Q: The target is the carbon monoxide dehydrogenase operon G protein from Rhodobacterales.

Target sequence: MELSGSRVIAADIDAVWAHLNNPDTLRACIPGCEELTGSPEEGFAATVKQKVGPVSATFKGEVTLENVIPGQSYTIVGEGKGGVAGFAKGSADVVLATVEGGTALTYNATAKVGGKLAQLGNRIIGGFAKKMADQFFERFQQTVEGTDA

Starting binder: SPEEEAKKVIRELKELRDLMLRLSKGLPIMEKVVKEHAKEMNRVIELIERKGYISEEIEKKLIDIDSDLFIIFTPLVELLQ

Predicted structure:
Amino acid sequence: MELSGSRVIAADIDAVWAHLNNPDTLRACIPGCEELTGSPEEGFAATVKQKVGPVSATFKGEVTLENVIPGQSYTIVGEGKGGVAGFAKGSADVVLATVEGGTALTYNATAKVGGKLAQLGNRIIGGFAKKMADQFFERFQQTVEGTDA
Amino acid sequence: SPEEEAKKVIRELKELRDLMLRLSKGLPIMEKVVKEHAKEMNRVIELIERKGYISEEIEKKLIDIDSDLFIIFTPLVELLQ
Repeated sequence: MELSGSRVIAADIDAVWAHLNNPDTLRACIPGCEELTGSPEEGFAATVKQKVGPVSATFKGEVTLENVIPGQSYTIVGEGKGGVAGFAKGSADVVLATVEGGTALTYNATAKVGGKLAQLGNRIIGGFAKKMADQFFERFQQTVEGTDA
Repeated sequence: SPEEEAKKVIRELKELRDLMLRLSKGLPIMEKVVKEHAKEMNRVIELIERKGYISEEIEKKLIDIDSDLFIIFTPLVELLQ
């Protein structure tokens, strides 16, 4: 599964980079985040709760940051574990560039699932990942622009 | 081709729908939620059949369905063990 997106954030690149690596910003922007521990240097562990009507699911995952070029780019490498349901693994390249109006943030991500989740096929993880990424970056943009406004 | 991709997506939706209905049988809360999503999946299947390709509107509907079913699957499997 592959996924990409782009948006322009009305803030300078150093401010965007600082927020992208700020645990408090990340905790606020991850939809359903109940816990986020760790640091950019050590990696992060998160607990996320999602709901569909009366059904709730708790997801636990860990990410590490690789290929870090400060103020410019990095690669997020992550794994989510669903217990008896299986696992999901993925990575995302995140790139910042100065543009008119602020900073362009572009991401390109891949993911795969294993265990019982593989019965659903890779399209399903793509839909979930798309929703999570869109919500995260919408919240991120609002947070960064609100802080710098 | 766009037509072949549409046929593939329809096949995948039908297989996923049938799987989720089968897994949720006998679990009243899950069965109700899955049946509601199955109705929407059937509507999307019919829409794809009429259009003959995956439009942007259809793609958005698929993302919502896929996301919901991903969230439902983990607790469903946990209940079945």

All structures and effects on binding discussed here are computed, not measured.

The first candidate makes I63K and F73S's positions change together: I63->K and F73->S, in the binder's third helix. I63 rests against target K130 and K131, and F73 against target K116, L117 and L120. What happens?

A: The pair is predicted to impair binding. Binder K63 adds a salt bridge to target D134, but S73 only grazes target L120 and I124. Losing the aromatic ring may outweigh the new charge pair, though the effects are not separated. The starting design remains the baseline.

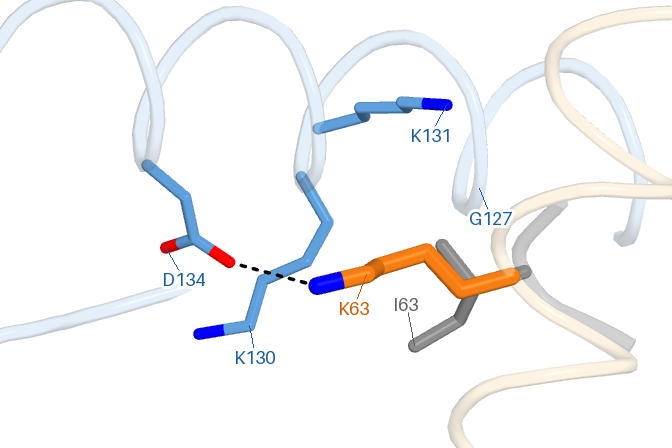
I63->K beside target K130, K131 and D134, with the old side chain gray, the new one orange and target residues blue. Dashes in these pictures mark polar contacts in a single prediction; the text follows the consensus of the predictions, so the two can differ.

Q: What about S55->D, in a binder loop with no lasting target contact?

A: Predicted binding is essentially unchanged. The aspartate finds no steady partner either, which probably explains why. Like any neutral mutation, it is not kept.

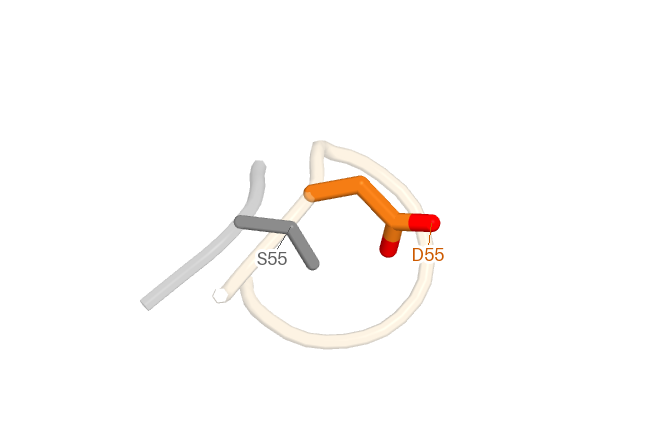
S55->D, with no target residue near enough to draw.

Q: Next come L16->I and F70->T. L16, in the first helix, touches target I124, while F70, in the third, sits among target F59, L117, I125 and F128.

A: These are predicted to impair binding severely. Binder I16 loses its contact, T70 keeps only target F59 and F128, and the salt bridges from binder E12 and D66 to target R123 give way to one from E5. A hydroxyl may suit this oily pocket poorly, but either mutation could contribute.

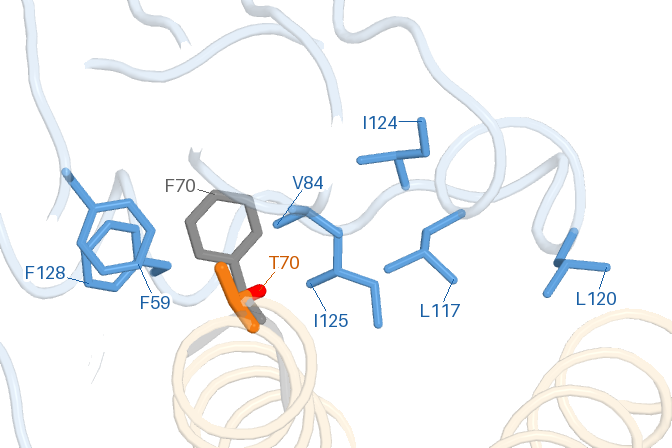
F70->T among target F59, L117, I125 and F128.

Q: And F70->Q with D64->E, where the third helix forms a salt bridge to target K131?

A: This candidate is also predicted to impair binding greatly. No reliable bound arrangement emerges, so contacts cannot explain it. Burying a polar amide among hydrophobic side chains is one plausible cost.

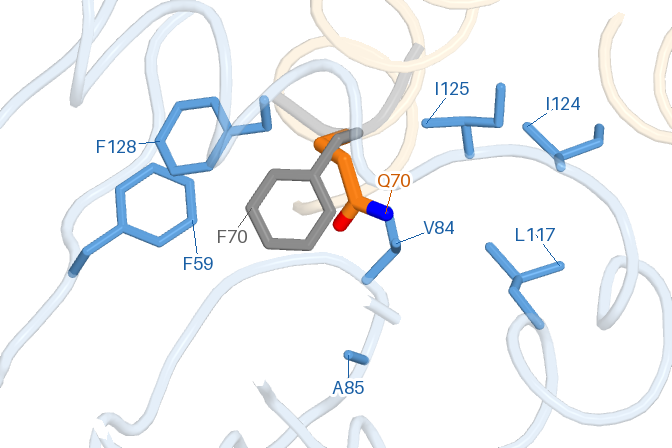
F70->Q with target F59, L117, I125 and F128.

Q: How does I63->L fare with Q81->I? I63 lies against target K130 and K131, and Q81, at the binder's tail, against target V84.

A: Together they are predicted to impair binding sharply. Binder L63 meets target G127 and K130, while I81 moves to target K116, and binder F73 loses target K116 and L117. The new tail may disturb the ring's seating.

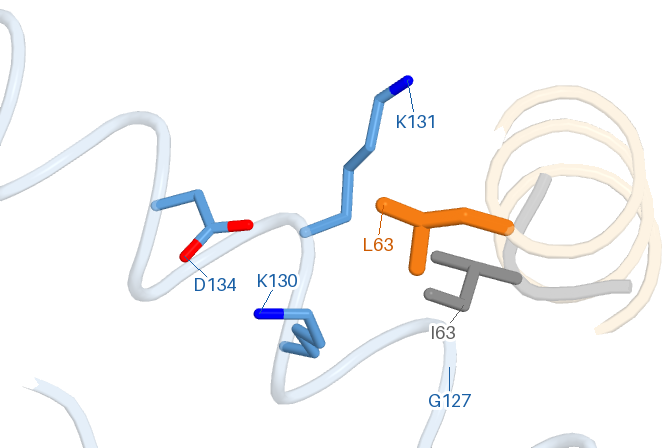
I63->L near target G127, K130, K131 and D134.

Q: L62, in the third helix, only brushes target R123. What does L62->Q do?

A: It leaves predicted binding about level. Glutamine brushes the same residue, suggesting that this position contributes little.

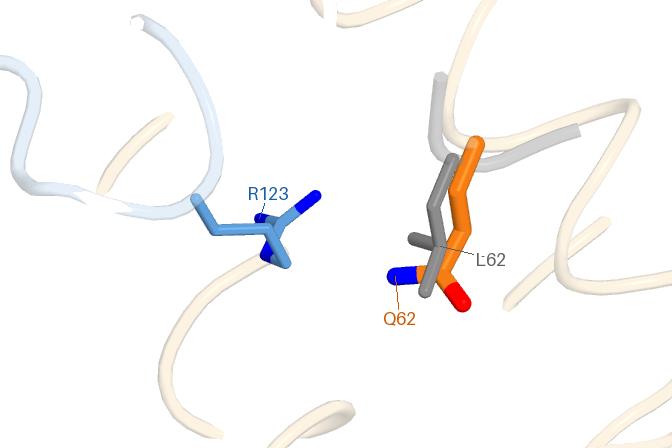
L62->Q beside target R123.

Q: What of I71->G? This third-helix isoleucine fits against target Q50, V52 and F128.

A: That mutation alone is predicted to impair binding severely. Glycine only skims target V52, V55 and A57, and binder I29 loses target P54. Removing the side chain probably leaves a hollow, and glycine may also loosen the helix.

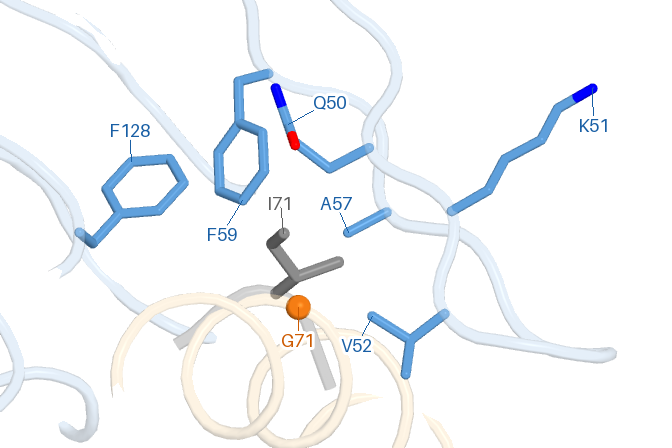
I71->G with target Q50, V52, A57 and F128.

Q: Suppose I63->Y, beside target K130 and K131, accompanies F73->Q, beside target K116, L117 and L120?

A: The combination is predicted to impair binding. Binder Y63 keeps only target K130, Q73 lies on target L120 and I124, and binder F70 loses target L117. The missing ring at 73 is again a suspect, though not isolated.

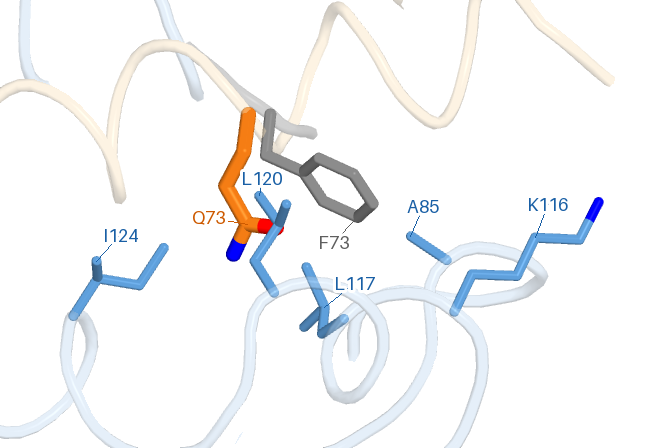
F73->Q near target K116, L117, L120 and I124.

Q: What if that same F73 takes F73->Y, along with L62->Y at the fringe of target R123?

A: Predicted binding stays much the same. Binder Y62 settles against target R123. Y73 retains the phenylalanine's partners and hydrogen-bonds to target Q119 and the backbone of target K116. The ring seems to preserve the fit, while the new bonds may merely replace bonds to water.

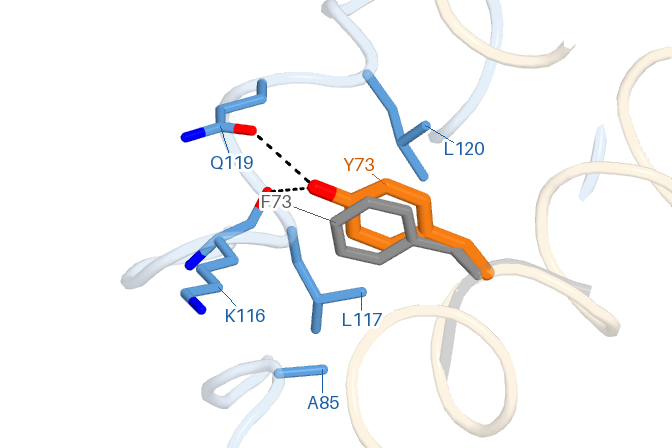
F73->Y with target K116, L117, Q119 and L120.

Q: How about Q81->L alone, at the tail's contact with target V84?

A: It is predicted to impair binding. Leucine still touches target V84, while binder T74 loses target A85 and binder I71 gains target K51. These shifts explain little, though a chain end may prefer a polar residue.

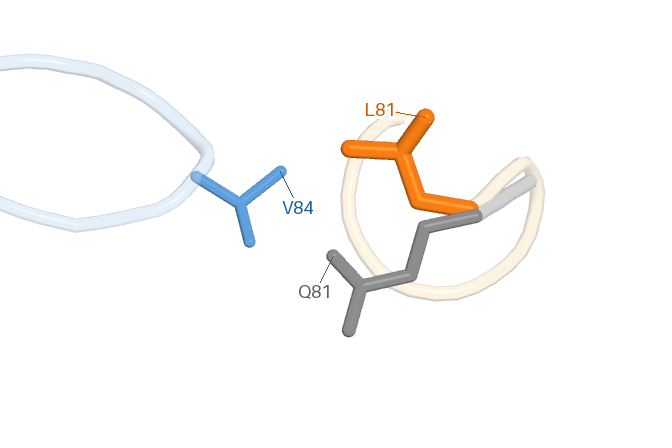
Q81->L beside target V84.

Q: Now take D68->T with I71->L. Both third-helix residues touch target V52, and I71 also meets target Q50 and F128.

A: There is little change in predicted binding. Both replacements keep those partners, and L71 adds target F59. Leucine apparently supplies the hydrophobic bulk that glycine lacks.

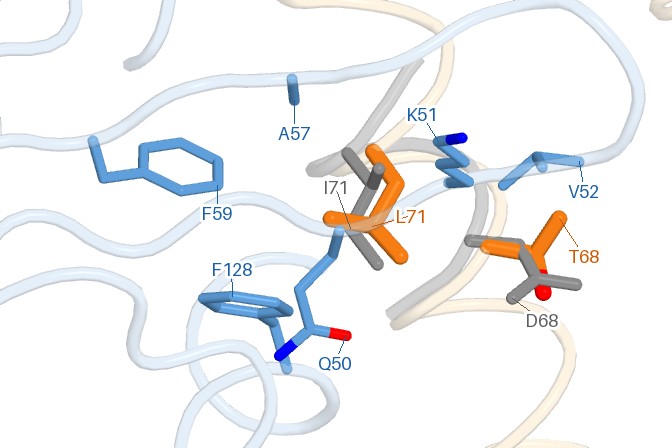
I71->L and D68->T near target Q50, V52, F59 and F128.

Q: And I71->L by itself, at the same site?

A: Predicted binding again holds steady, with leucine against target Q50, V52, F59 and F128. The similar result suggests that aspartate versus threonine at binder position 68 matters little.

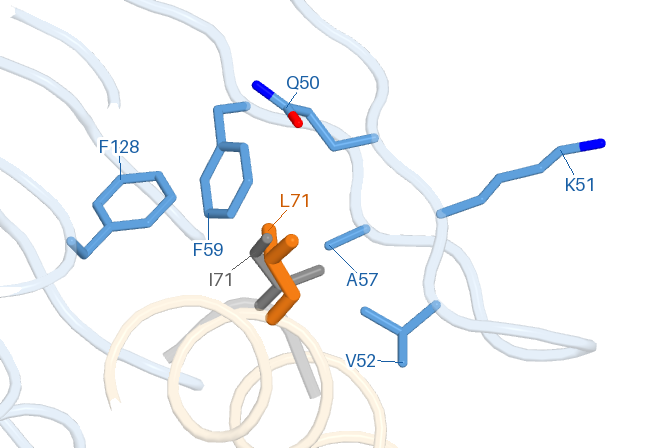
I71->L among target Q50, V52, F59 and F128.

Q: What about V33->R with F70->L? V33, in the second helix, touches target P54, and F70 occupies the pocket around target F59 and F128.

A: The candidate roughly matches the baseline in predicted binding. Binder R33 lies along target V52 and V55, and L70 contacts target F59, L120, I125 and F128. The pocket appears to accept a nonpolar side chain without a ring.

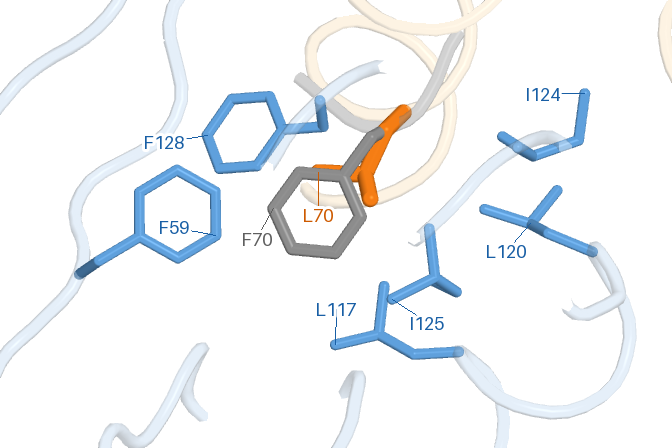
F70->L among target F59, L120, I125 and F128.

Q: What does I63->L do alone, at its contact with target K130 and K131?

A: It is predicted to be about neutral. Leucine meets target G127 and K130, just as when paired with Q81->I. That earlier loss therefore seems to stem from the tail mutation or from the combination.

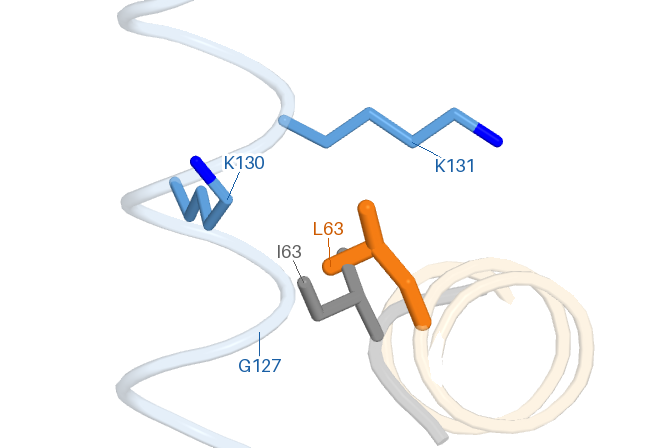
I63->L beside target G127, K130 and K131.

Q: Next is E12->I with F73->H. E12, in the first helix, forms a salt bridge to target R123, and F73 covers target K116, L117 and L120.

A: These are predicted to impair binding heavily. Binder I12 has no stable partner, and H73 shifts to target L120 and I124, much as serine and glutamine do. A lost charge pair and a smaller, more polar ring may both count.

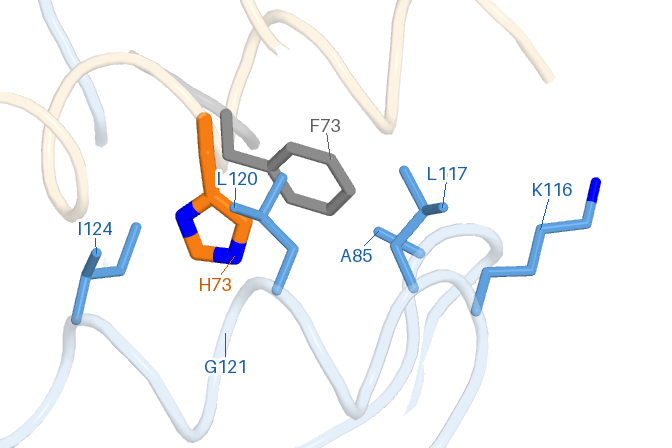
F73->H near target K116, L117, L120 and I124.

Q: V77, late in the third helix, touches target V84 and K116. How does V77->S fare?

A: Predicted binding hardly moves. A hydrogen bond involving backbone now links S77 to target K116, perhaps offsetting the lost nonpolar contact.

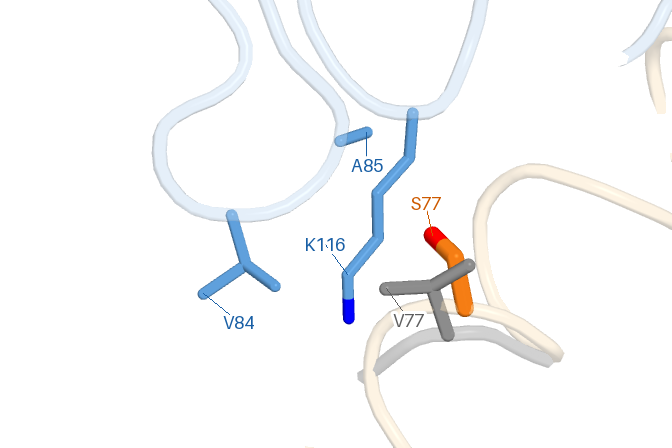
V77->S with target V84, A85 and K116.

Q: And L16->R, where the binder rests on target I124?

A: No appreciable change in binding is predicted. Arginine lies against target L120 and I124 and hydrogen-bonds to the former's backbone, but it also approaches target R123. Repulsion between the positive charges may cancel any gain.

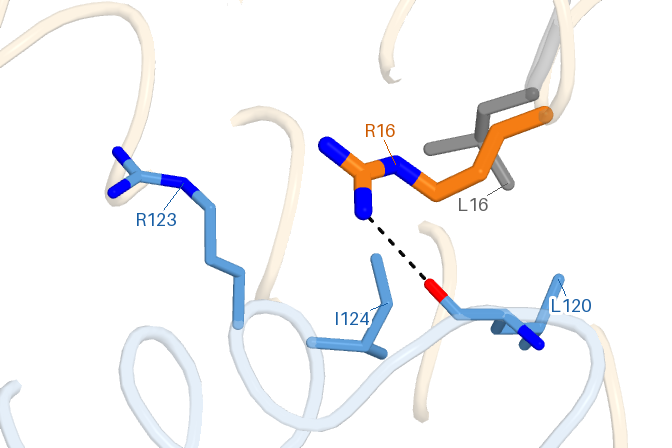
L16->R beside target L120, R123 and I124.

Q: What happens with F70->V, replacing the ring among target F59, L117, I125 and F128?

A: It is predicted to improve binding, and this candidate becomes the baseline. Valine touches target L120 and F128, while binder V9, L16 and L69 gain contacts with target R123, L120 and I124, respectively. A compact nonpolar residue may let the surrounding helices settle closer. Threonine is similar in shape, so its earlier result probably reflects its hydroxyl or the accompanying L16->I.

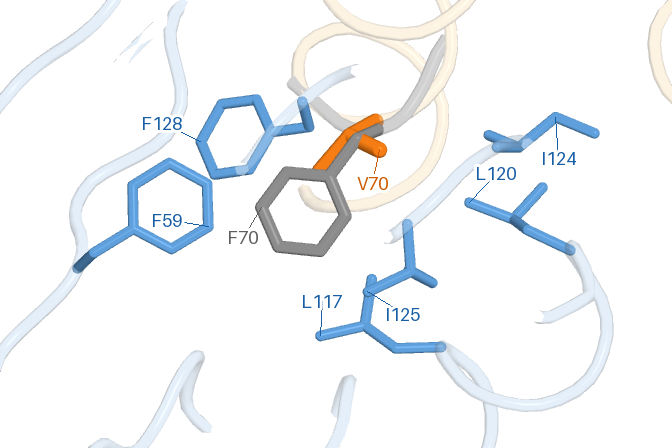
F70->V among target F59, L120, I124 and F128.

Q: On that baseline, what about H37->Q with P75->K? H37, in the second helix, has no lasting target contact, and P75, in the third, touches target V55 and A57.

A: The pair is predicted to improve binding, and both mutations join the baseline. Binder Q37 still has no steady partner, and K75 keeps target V55. Binder T74 gains target F59 and G82, although I71 loses target F128. Replacing proline may relax the helix and reseat T74, but neither mutation is tested alone.

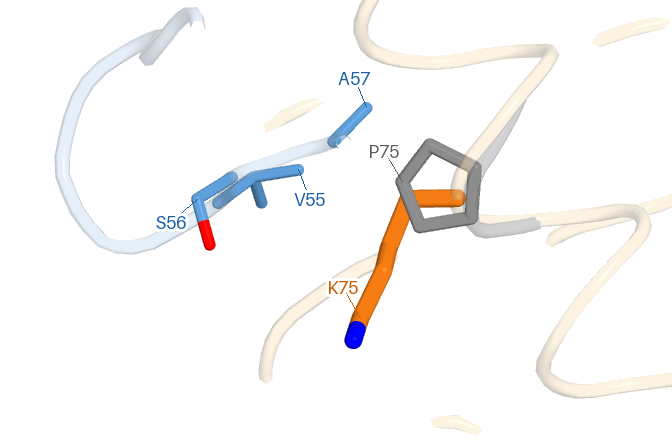
P75->K near target V55, S56 and A57.

Q: Which design comes out best overall?

A: The one carrying F70->V, H37->Q and P75->K, a set predicted to improve binding greatly over the start, with a confidently modelled interface.

Final binder: SPEEEAKKVIRELKELRDLMLRLSKGLPIMEKVVKEQAKEMNRVIELIERKGYISEEIEKKLIDIDSDLVIIFTKLVELLQ

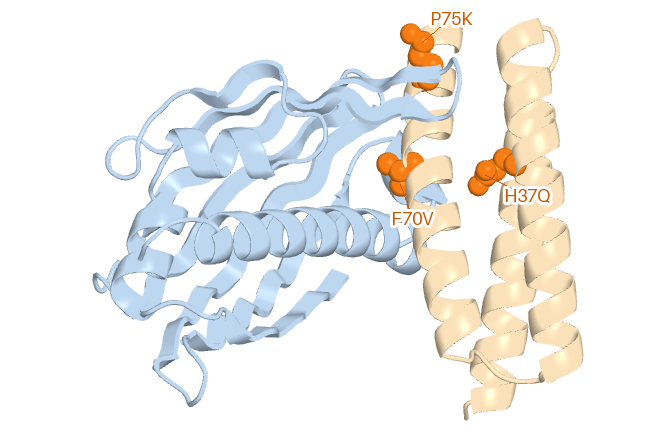
The final complex, with the target pale blue, the binder pale orange and the side chains from H37->Q, F70->V and P75->K as orange spheres.

Q: What does this target want from a binder?

A: The predictions favor a largely hydrophobic face on the binder's third helix. Position 70 does best with compact, nonpolar valine, which ends up against target F59 and F128. Position 71 needs the bulk of isoleucine or leucine against target Q50 and V52, and position 73 suits phenylalanine or tyrosine against target K116, L117 and L120. Lysine in place of proline at 75 is favored, at least alongside glutamine at 37.

Around that core, the best model keeps salt bridges from binder E12 and D66 to target R123, and from binder D64 to target K131. Extra hydrogen bonds bring no clear predicted gain. The predictions argue against glycine at binder position 71 and leucine, probably also isoleucine, at 81. They also disfavor threonine or glutamine at 70 and serine, glutamine or histidine at 73, though that evidence comes only from paired mutations.